Target, a toxin from Enterobacterales (possibly a single domain of it): MYKLTERAAEDFAGIYDYTLLKFGEAQADHYTDALEAFFETLAGMPDMGRDYHAVPGVMRIEFQRHAIFYTVRDTDILIARILHQQMNHKRHLL

Starting design, a 65-residue minibinder: METAFERRTRDIVRENVRQYRQGRIGYADAFLAVFRGYKAARKAGDKELAEELAEVLAELRAEHQ

Co-folded model of the target and the binder:
Amino acid sequence: MYKLTERAAEDFAGIYDYTLLKFGEAQADHYTDALEAFFETLAGMPDMGRDYHAVPGVMRIEFQRHAIFYTVRDTDILIARILHQQMNHKRHLL
Amino acid sequence: METAFERRTRDIVRENVRQYRQGRIGYADAFLAVFRGYKAARKAGDKELAEELAEVLAELRAEHQ
């Protein structure tokens, strides 16, 4: 089970908007479906990611064109941000 | 006439939006519920429902900002 922060939901929506504009409905649907499925996989195996030492308590993992930043809680994971791999993640996380 | 699919989809969306308005769930949960309904409507070829849910989604996003 996973949850998104408000900022992660905004990131997710932006990914959909961008993918729709650049690649069309089919790809936008497919990529966001794949993201959600990946979040479920990650929730079941939260150790897949690596500590992101720039922000204490945050884990990072790559999925396709995005880096997923999350925290592990007792019964779930909280997706904090979903940022494009080419972004300055430290600047955008804070 | 509303199909069973349309009824289920509207019920899920309306309940999540209602809970959001009541402060029982946050923006991210409400957004995902509406977004999933919107995609399901488009995949089913239900243009009328998809347009309805697109409006709900746009309203929710505008209020959040």
């Amino acid at each position: 089970m996973y949850k998104l922060t408000e900022r992660a939901a905004e990131d997710f929506a932006g990914i959909y908007d961008y993918t729709l504009l650049k690649f069309g409905e089919a790809q936008a649907d497919h990529y966001t479906d794949a993201l959600e499925a990946f979040f479920e996989t990650l929730a079941g195996m939260p150790d897949m990611g690596r500590d992101y030492h720039a922000v204490p308590g945050v884990m990072r993992i790559e999925f396709q064109r995005h880096a997923i930043f999350y925290t592990v809680r007792d019964t779930d994971i909280l997706i904090a941000r979903i940022l494009h791999q080419q972004m300055n993640h430290k600047r955008h996380l804070l | 006439m509303e199909t069973a699919f349309e009824r289920r989809t509207r019920d899920i969306v309306r309940e999540n939006v209602r809970q959001y308005r009541q402060g029982r769930i946050g923006y991210a949960d409400a957004f995902l519920a509406v977004f999933r309904g919107y995609k399901a409507a488009r995949k089913a070829g239900d243009k009328e429902l998809a347009e309805e849910l697109a409006e709900v989604l746009a309203e929710l996003r505008a209020e959040h900002q």

The site combined the target's N-terminal strand (Y2, K3, L4) with a helical surface. Target L4, A9, F12, A13 and Y16 formed a largely hydrophobic patch, with acidic residues in two groups: E6, E10 and D17, and E25, D29, D33 and E36. The binder's helix 2 covered the patch and met the second group with basic side chains, while its helix 3 reached the first. All structures here were generated by a model, and the effects on binding were predicted from those interfaces, not measured. Each mutant was made from, and compared with, the best design so far, called the incumbent.

## Mutant 1: A28I/F31M/L32V/K39Q

A28I/F31M/L32V/K39Q, all in binder helix 2, was predicted to weaken binding greatly. In the starting design, binder A28 and L32 rested on target L4, F31 covered target F12 and A13, and K39 formed a salt bridge with target D33. The mutant could not be placed reliably, so the reshaped hydrophobic face and the missing charge were both possible causes.

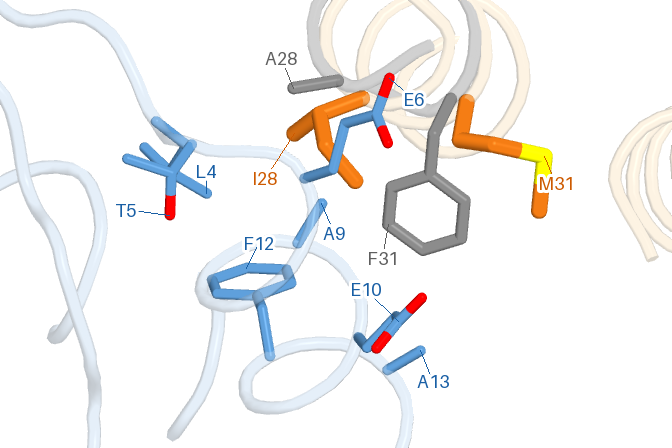
A28I and F31M overlaid on the earlier pose near target L4, F12 and A13, with old side chains gray, new ones orange and target residues blue. Each close-up shows one of several predicted models, with close polar atoms joined by dashes; the text follows the consensus of the predictions, so the two can differ.

## Mutant 2: K39R

With K39R alone, predicted affinity was much lower. The lysine had touched target D29, hydrogen-bonded to T32 and paired with D33. Arginine kept that salt bridge, added one to target E36 and bonded to the T32 backbone, but left D29. Elsewhere, binder H64 gained a hydrogen bond to target E6, while binder L32 lost target L4. Fitting the larger side chain into these surroundings may have cost hydrophobic contact.

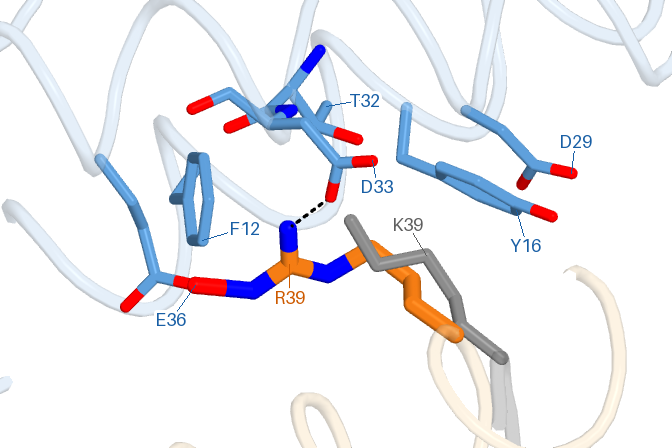
K39R beside target D29, T32, D33 and E36.

## Mutant 3: F35L/Y38L

F35L/Y38L, which replaced two aromatic rings in helix 2, was predicted to be very damaging. Binder L35 still met target F12 and Y16 but no longer reached T32, and L38 only grazed target Y16, on which the tyrosine had rested. Binder Y27 also lost target E6. Shrinking both side chains with no gain elsewhere probably loosened the fit.

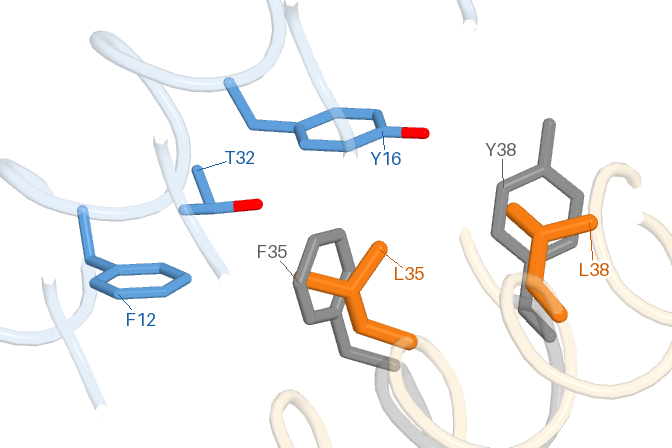
F35L and Y38L with target F12, Y16 and T32.

## Mutant 4: D29W/F31K/R36Y/R61H

Predicted binding fell sharply with D29W/F31K/R36Y/R61H, spread over helices 2 and 3. Binder D29, R36 and R61 had formed salt bridges with target K3, E36 and D17, respectively. The mutant gave up those charges and put lysine where a ring had covered target F12 and A13. Either change could have hurt, but no dependable complex emerged to tell them apart.

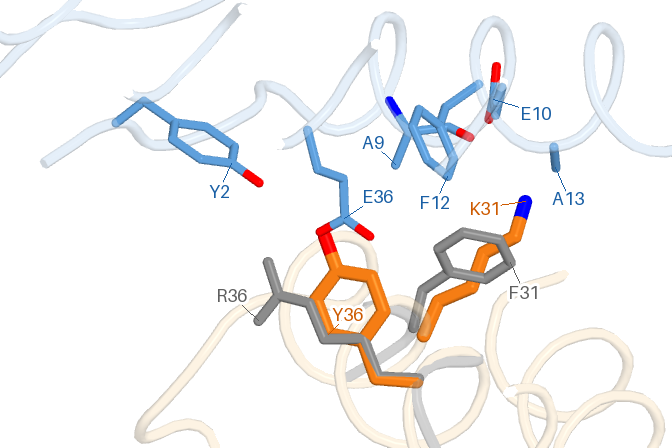
R36Y and F31K, superimposed on the earlier pose, near target Y2, F12, A13 and E36.

## Mutant 5: A28S/L32P/Y38F/K39R

The helix 2 combination A28S/L32P/Y38F/K39R was predicted to weaken binding severely. It altered the binder's contacts with target L4, Y16 and D33 all at once, and its position on the target was uncertain. L32P was a plausible culprit, since proline within a helix breaks backbone hydrogen bonding, though K39R had already been costly by itself.

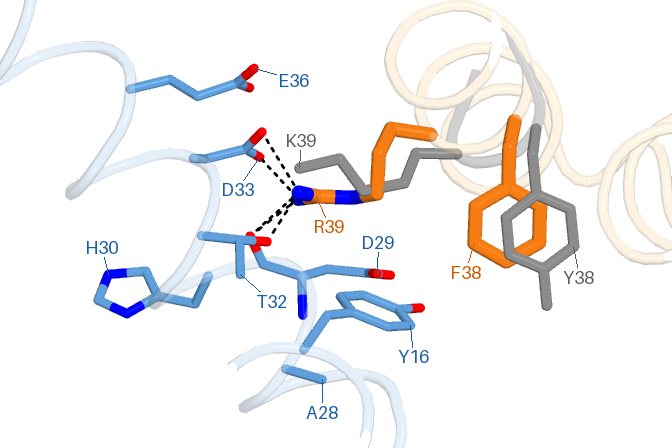
K39R and Y38F near target Y16, D29, T32 and D33.

## Mutant 6: A28P

A28P was predicted to strengthen binding, and this mutant became the incumbent. Alanine had touched only target L4, whereas proline also lay against T5, E6 and A9, although binder Y27 lost its contact with target E6. Position 28 sat in the first turn of helix 2, where proline is readily accommodated because the backbone needs no amide hydrogen there. The ring probably filled space that alanine had left open.

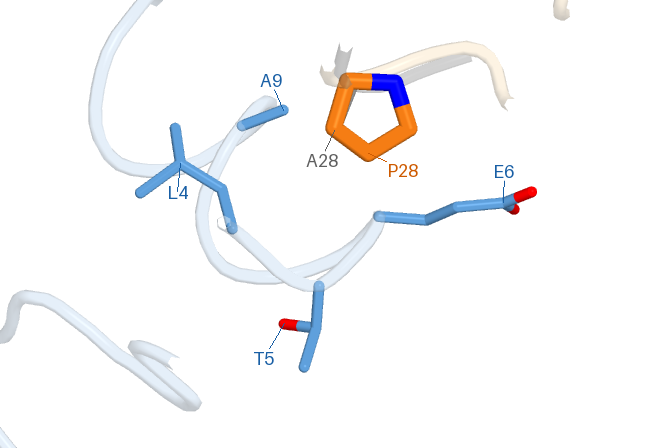
A28P with target L4, T5, E6 and A9.

## Mutant 7: F31H/R36L/R42N/K43H

F31H/R36L/R42N/K43H had far lower predicted affinity than the new incumbent. Along helix 2, binder R36, R42 and K43 had paired with target E36, E25 and D33. The mutations removed much of the positive charge facing these acids and set a more polar ring opposite target F12 and A13. No trustworthy arrangement was found, and the loss could not be assigned to any one mutation.

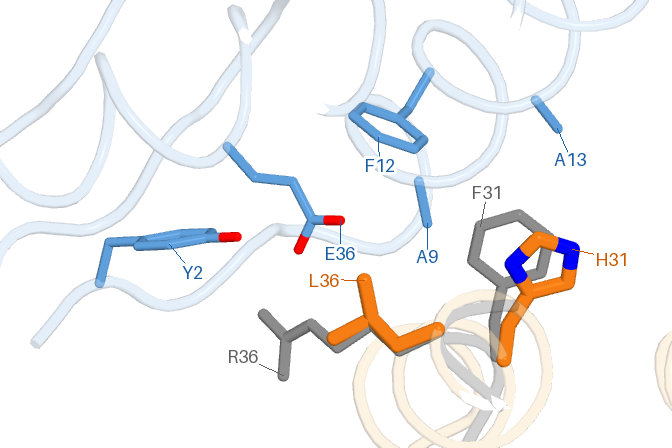
R36L and F31H, placed on the earlier pose, with target Y2, F12, A13 and E36.

## Mutant 8: F35L/H64F

F35L/H64F was predicted to be advantageous, and both mutations were carried forward alongside A28P. Near the end of helix 3, binder F64 lay against target E6 and E10, where the incumbent's histidine had touched only E6. Binder L35 kept target F12 and Y16 and gave up T32, while binder L32 gained target F12.

The phenyl ring may have suited the nonpolar stems of the glutamates, and the smaller leucine may have let helix 2 settle closer. Neither mutation was tried alone, and mutant 3 suggested that the value of F35L depended on its surroundings.

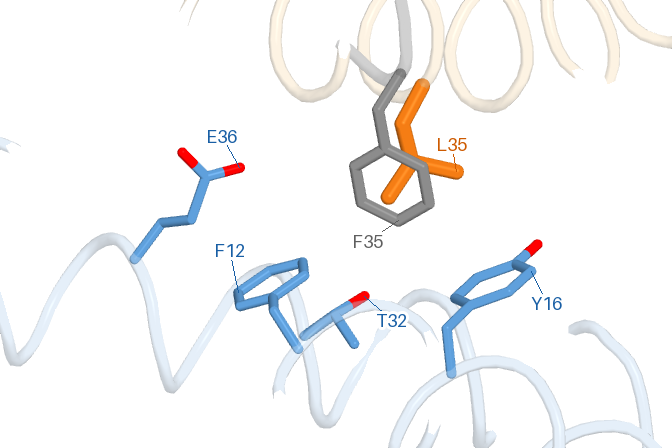
F35L among target F12, Y16, T32 and E36.

## Mutant 9: V13A

V13A was predicted to be tolerated, leaving binding about the same, and it was not retained. Neither valine nor alanine at this position in binder helix 1 made a lasting contact with the target, which probably explained the indifference.

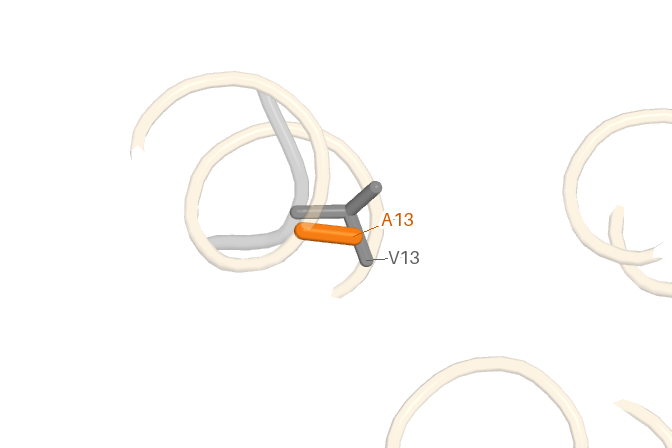
V13A, with no target residue near enough to be drawn.

## Mutant 10: K39R/R42H

For K39R/R42H, predicted affinity dropped a long way. Binder K39 had touched target Y16 and D29 and bonded to T32 and D33. A helical turn further on, binder R42 had hydrogen-bonded to target Y16 and formed salt bridges with E25 and D29. Histidine is shorter and mostly uncharged, so it may have held those acids poorly in this background, but the modelled complex was too uncertain to show new contacts.

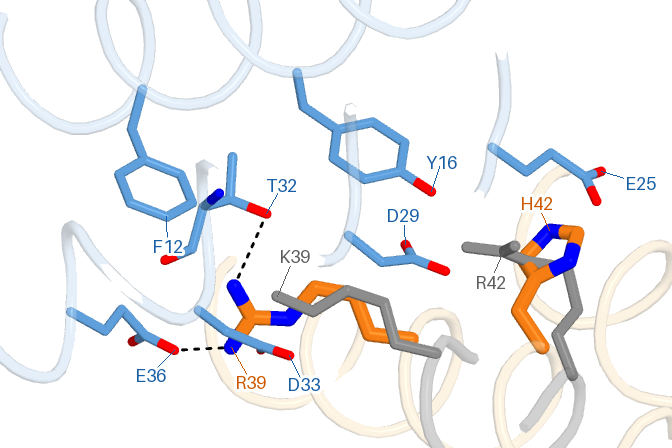
K39R and R42H near target Y16, E25, D29 and D33.

## Mutant 11: L32E/Y38Q/R42E/F64W

L32E/Y38Q/R42E/F64W was predicted to be highly damaging. The binder adopted a different pose, with its E32 against target M45 and its W64 touching target I61 and bonding to the E62 backbone. Binder Q38 and E42 had no consistent partners. The original site was probably disfavored by a charge facing hydrophobic target L4 and F12, and by an acid facing target E25 and D29.

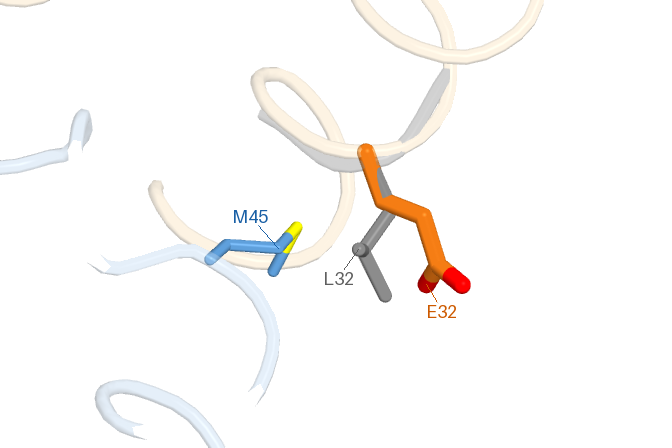
L32E beside target M45, with the old binder overlaid on the new pose.

## Mutant 12: L32I/L35M/R42N/F64R

Much weaker binding was predicted for L32I/L35M/R42N/F64R. The mutations reshaped the binder leucines covering target L4, F12 and Y16, removed the charge paired with target E25 and D29, and replaced the ring on target E6 and E10. Arginine at binder position 64 might seem suited to those glutamates, but it did not rescue a combination that found no convincing placement.

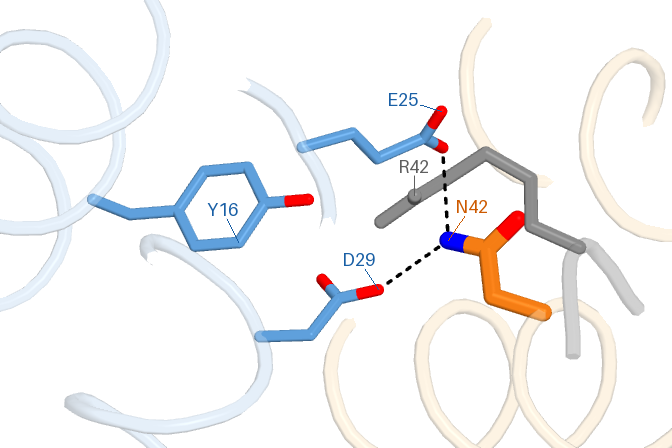
R42N with target Y16, E25 and D29.

## Mutant 13: L32K/R36K/K39A/K43T

L32K/R36K/K39A/K43T, all in helix 2, was predicted to weaken binding markedly. Binder K39 and K43 had both paired with target D33, which alanine and threonine could not do through charge. L32K put a charged group opposite target L4 and F12, and R36K shortened the side chain that had reached target Y2 and E36. These remained only likely costs, as the mutant's binding mode was unresolved.

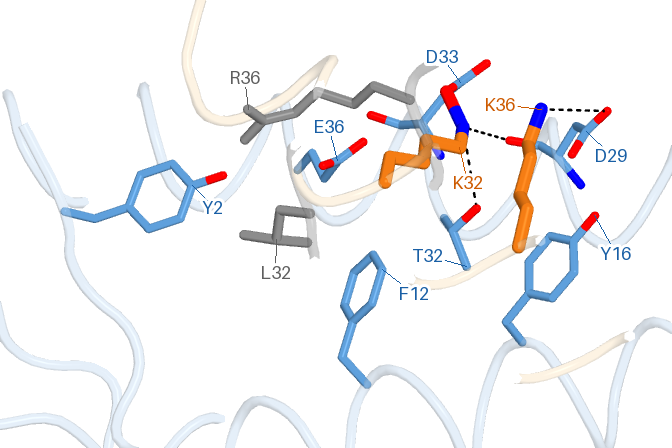
L32K and R36K near target Y2, F12 and E36.

## Mutant 14: G26P/Y38L/K39R/R42H

With G26P/Y38L/K39R/R42H, predicted affinity was higher, and all four mutations passed into the incumbent. Binder R39 lay along target D29, T32 and D33, hydrogen-bonded to the side chain and backbone of T32, and paired with E36 as well as D33. Binder H42 replaced arginine's salt bridges to target E25 and D29 with hydrogen bonds and lost the bond to Y16. Binder R36 gained close contact with target E36.

K39R/R42H alone had fared badly in mutant 10, so G26P, Y38L or both made the difference. Their contacts did not explain it: binder position 26 had no stable target partner, and position 38 only brushed the target before and after. Proline may have stiffened the loop before helix 2, or leucine may have left room for its neighbors.

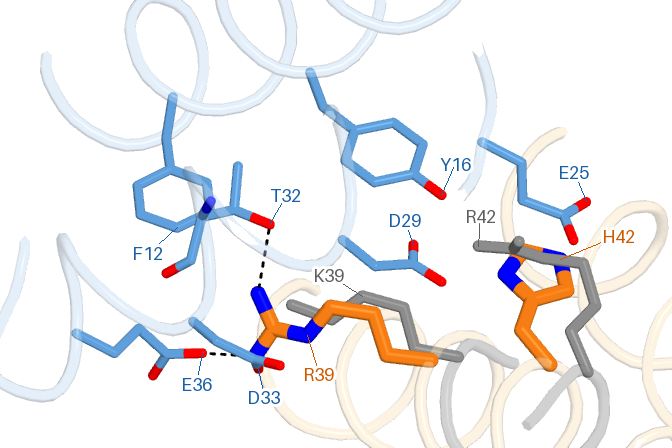
K39R and R42H with target E25, D29, T32, D33 and E36.

## Mutant 15: L35F/R39K/H42R/F64H

L35F/R39K/H42R/F64H, which restored four starting residues, was predicted to be strongly damaging. Binder F35 regained target T32, K39 paired with target D33 and E36, and R42 recovered its salt bridges. However, the bond to the target T32 backbone disappeared, binder H64 bonded to target E6 but missed E10, and binder L32 lost target F12. Close fit may have mattered more than added salt bridges.

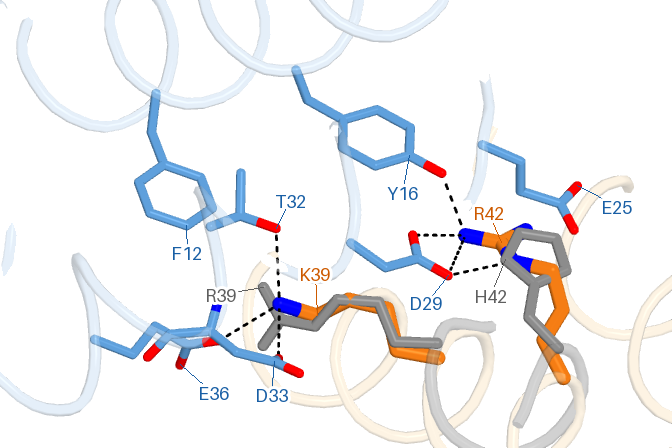
R39K and H42R beside target Y16, E25, D29, T32 and D33.

## Mutant 16: P28N/H42R

P28N/H42R lowered predicted affinity steeply. Binder P28 had nestled against target L4, E6 and A9, and H42 had hydrogen-bonded to target E25 and D29. Polar asparagine probably replaced the proline ring poorly, and arginine may have crowded binder R39. With no reliable structure for the complex, neither explanation could be checked.

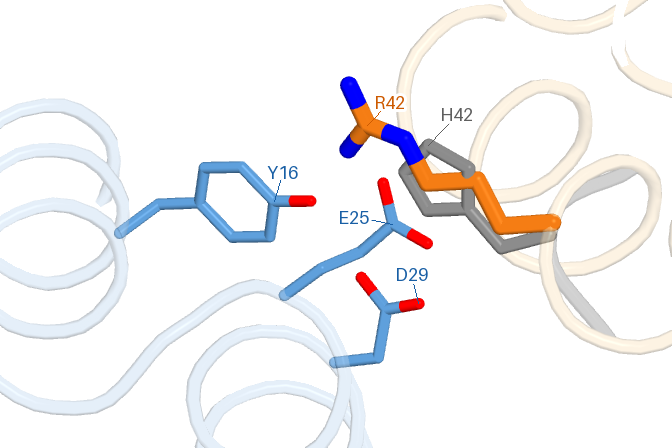
H42R, overlaid on the earlier pose, with target Y16, E25 and D29.

## The resulting design

The best design was mutant 14: METAFERRTRDIVRENVRQYRQGRIPYPDAFLAVLRGLRAAHKAGDKELAEELAEVLAELRAEFQ

It carried G26P/A28P/F35L/Y38L/K39R/R42H/H64F, and its predicted affinity was far higher than that of the starting design, with a confidently modelled interface.

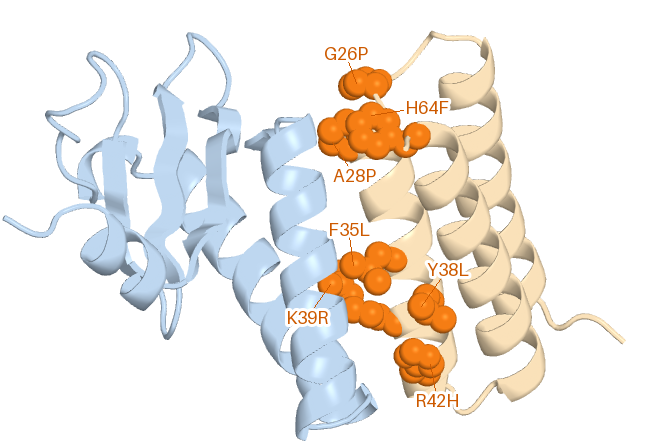
The whole final complex, with the target pale blue, the binder pale orange and side chains that differ from the start as orange spheres.

The predictions favored a binder whose helix 2 began with a hydrophobic face: Y27 on target A9, proline at 28 against target L4, E6 and A9, F31 over target F12 and A13, and leucines at 32 and 35 across target L4, F12 and Y16. Beside these, binder D29 paired with target K3. On helix 3, they favored phenylalanine at 64 along target E6 and E10, introduced together with L35, while R61 paired with target D17.

Opposite target D33 and E36, the predictions favored basic side chains at binder positions 36, 39 and 43, with a hydrogen-bond donor at 42 for target E25 and D29. Binder R39 and H42 were preferred only in the company of P26 and L38. The changes to avoid, inferred mostly from combined mutations, were charged or polar residues at binder positions 31 and 32, proline in the middle of helix 2, and wholesale loss or reversal of the positive charge facing the target's acids.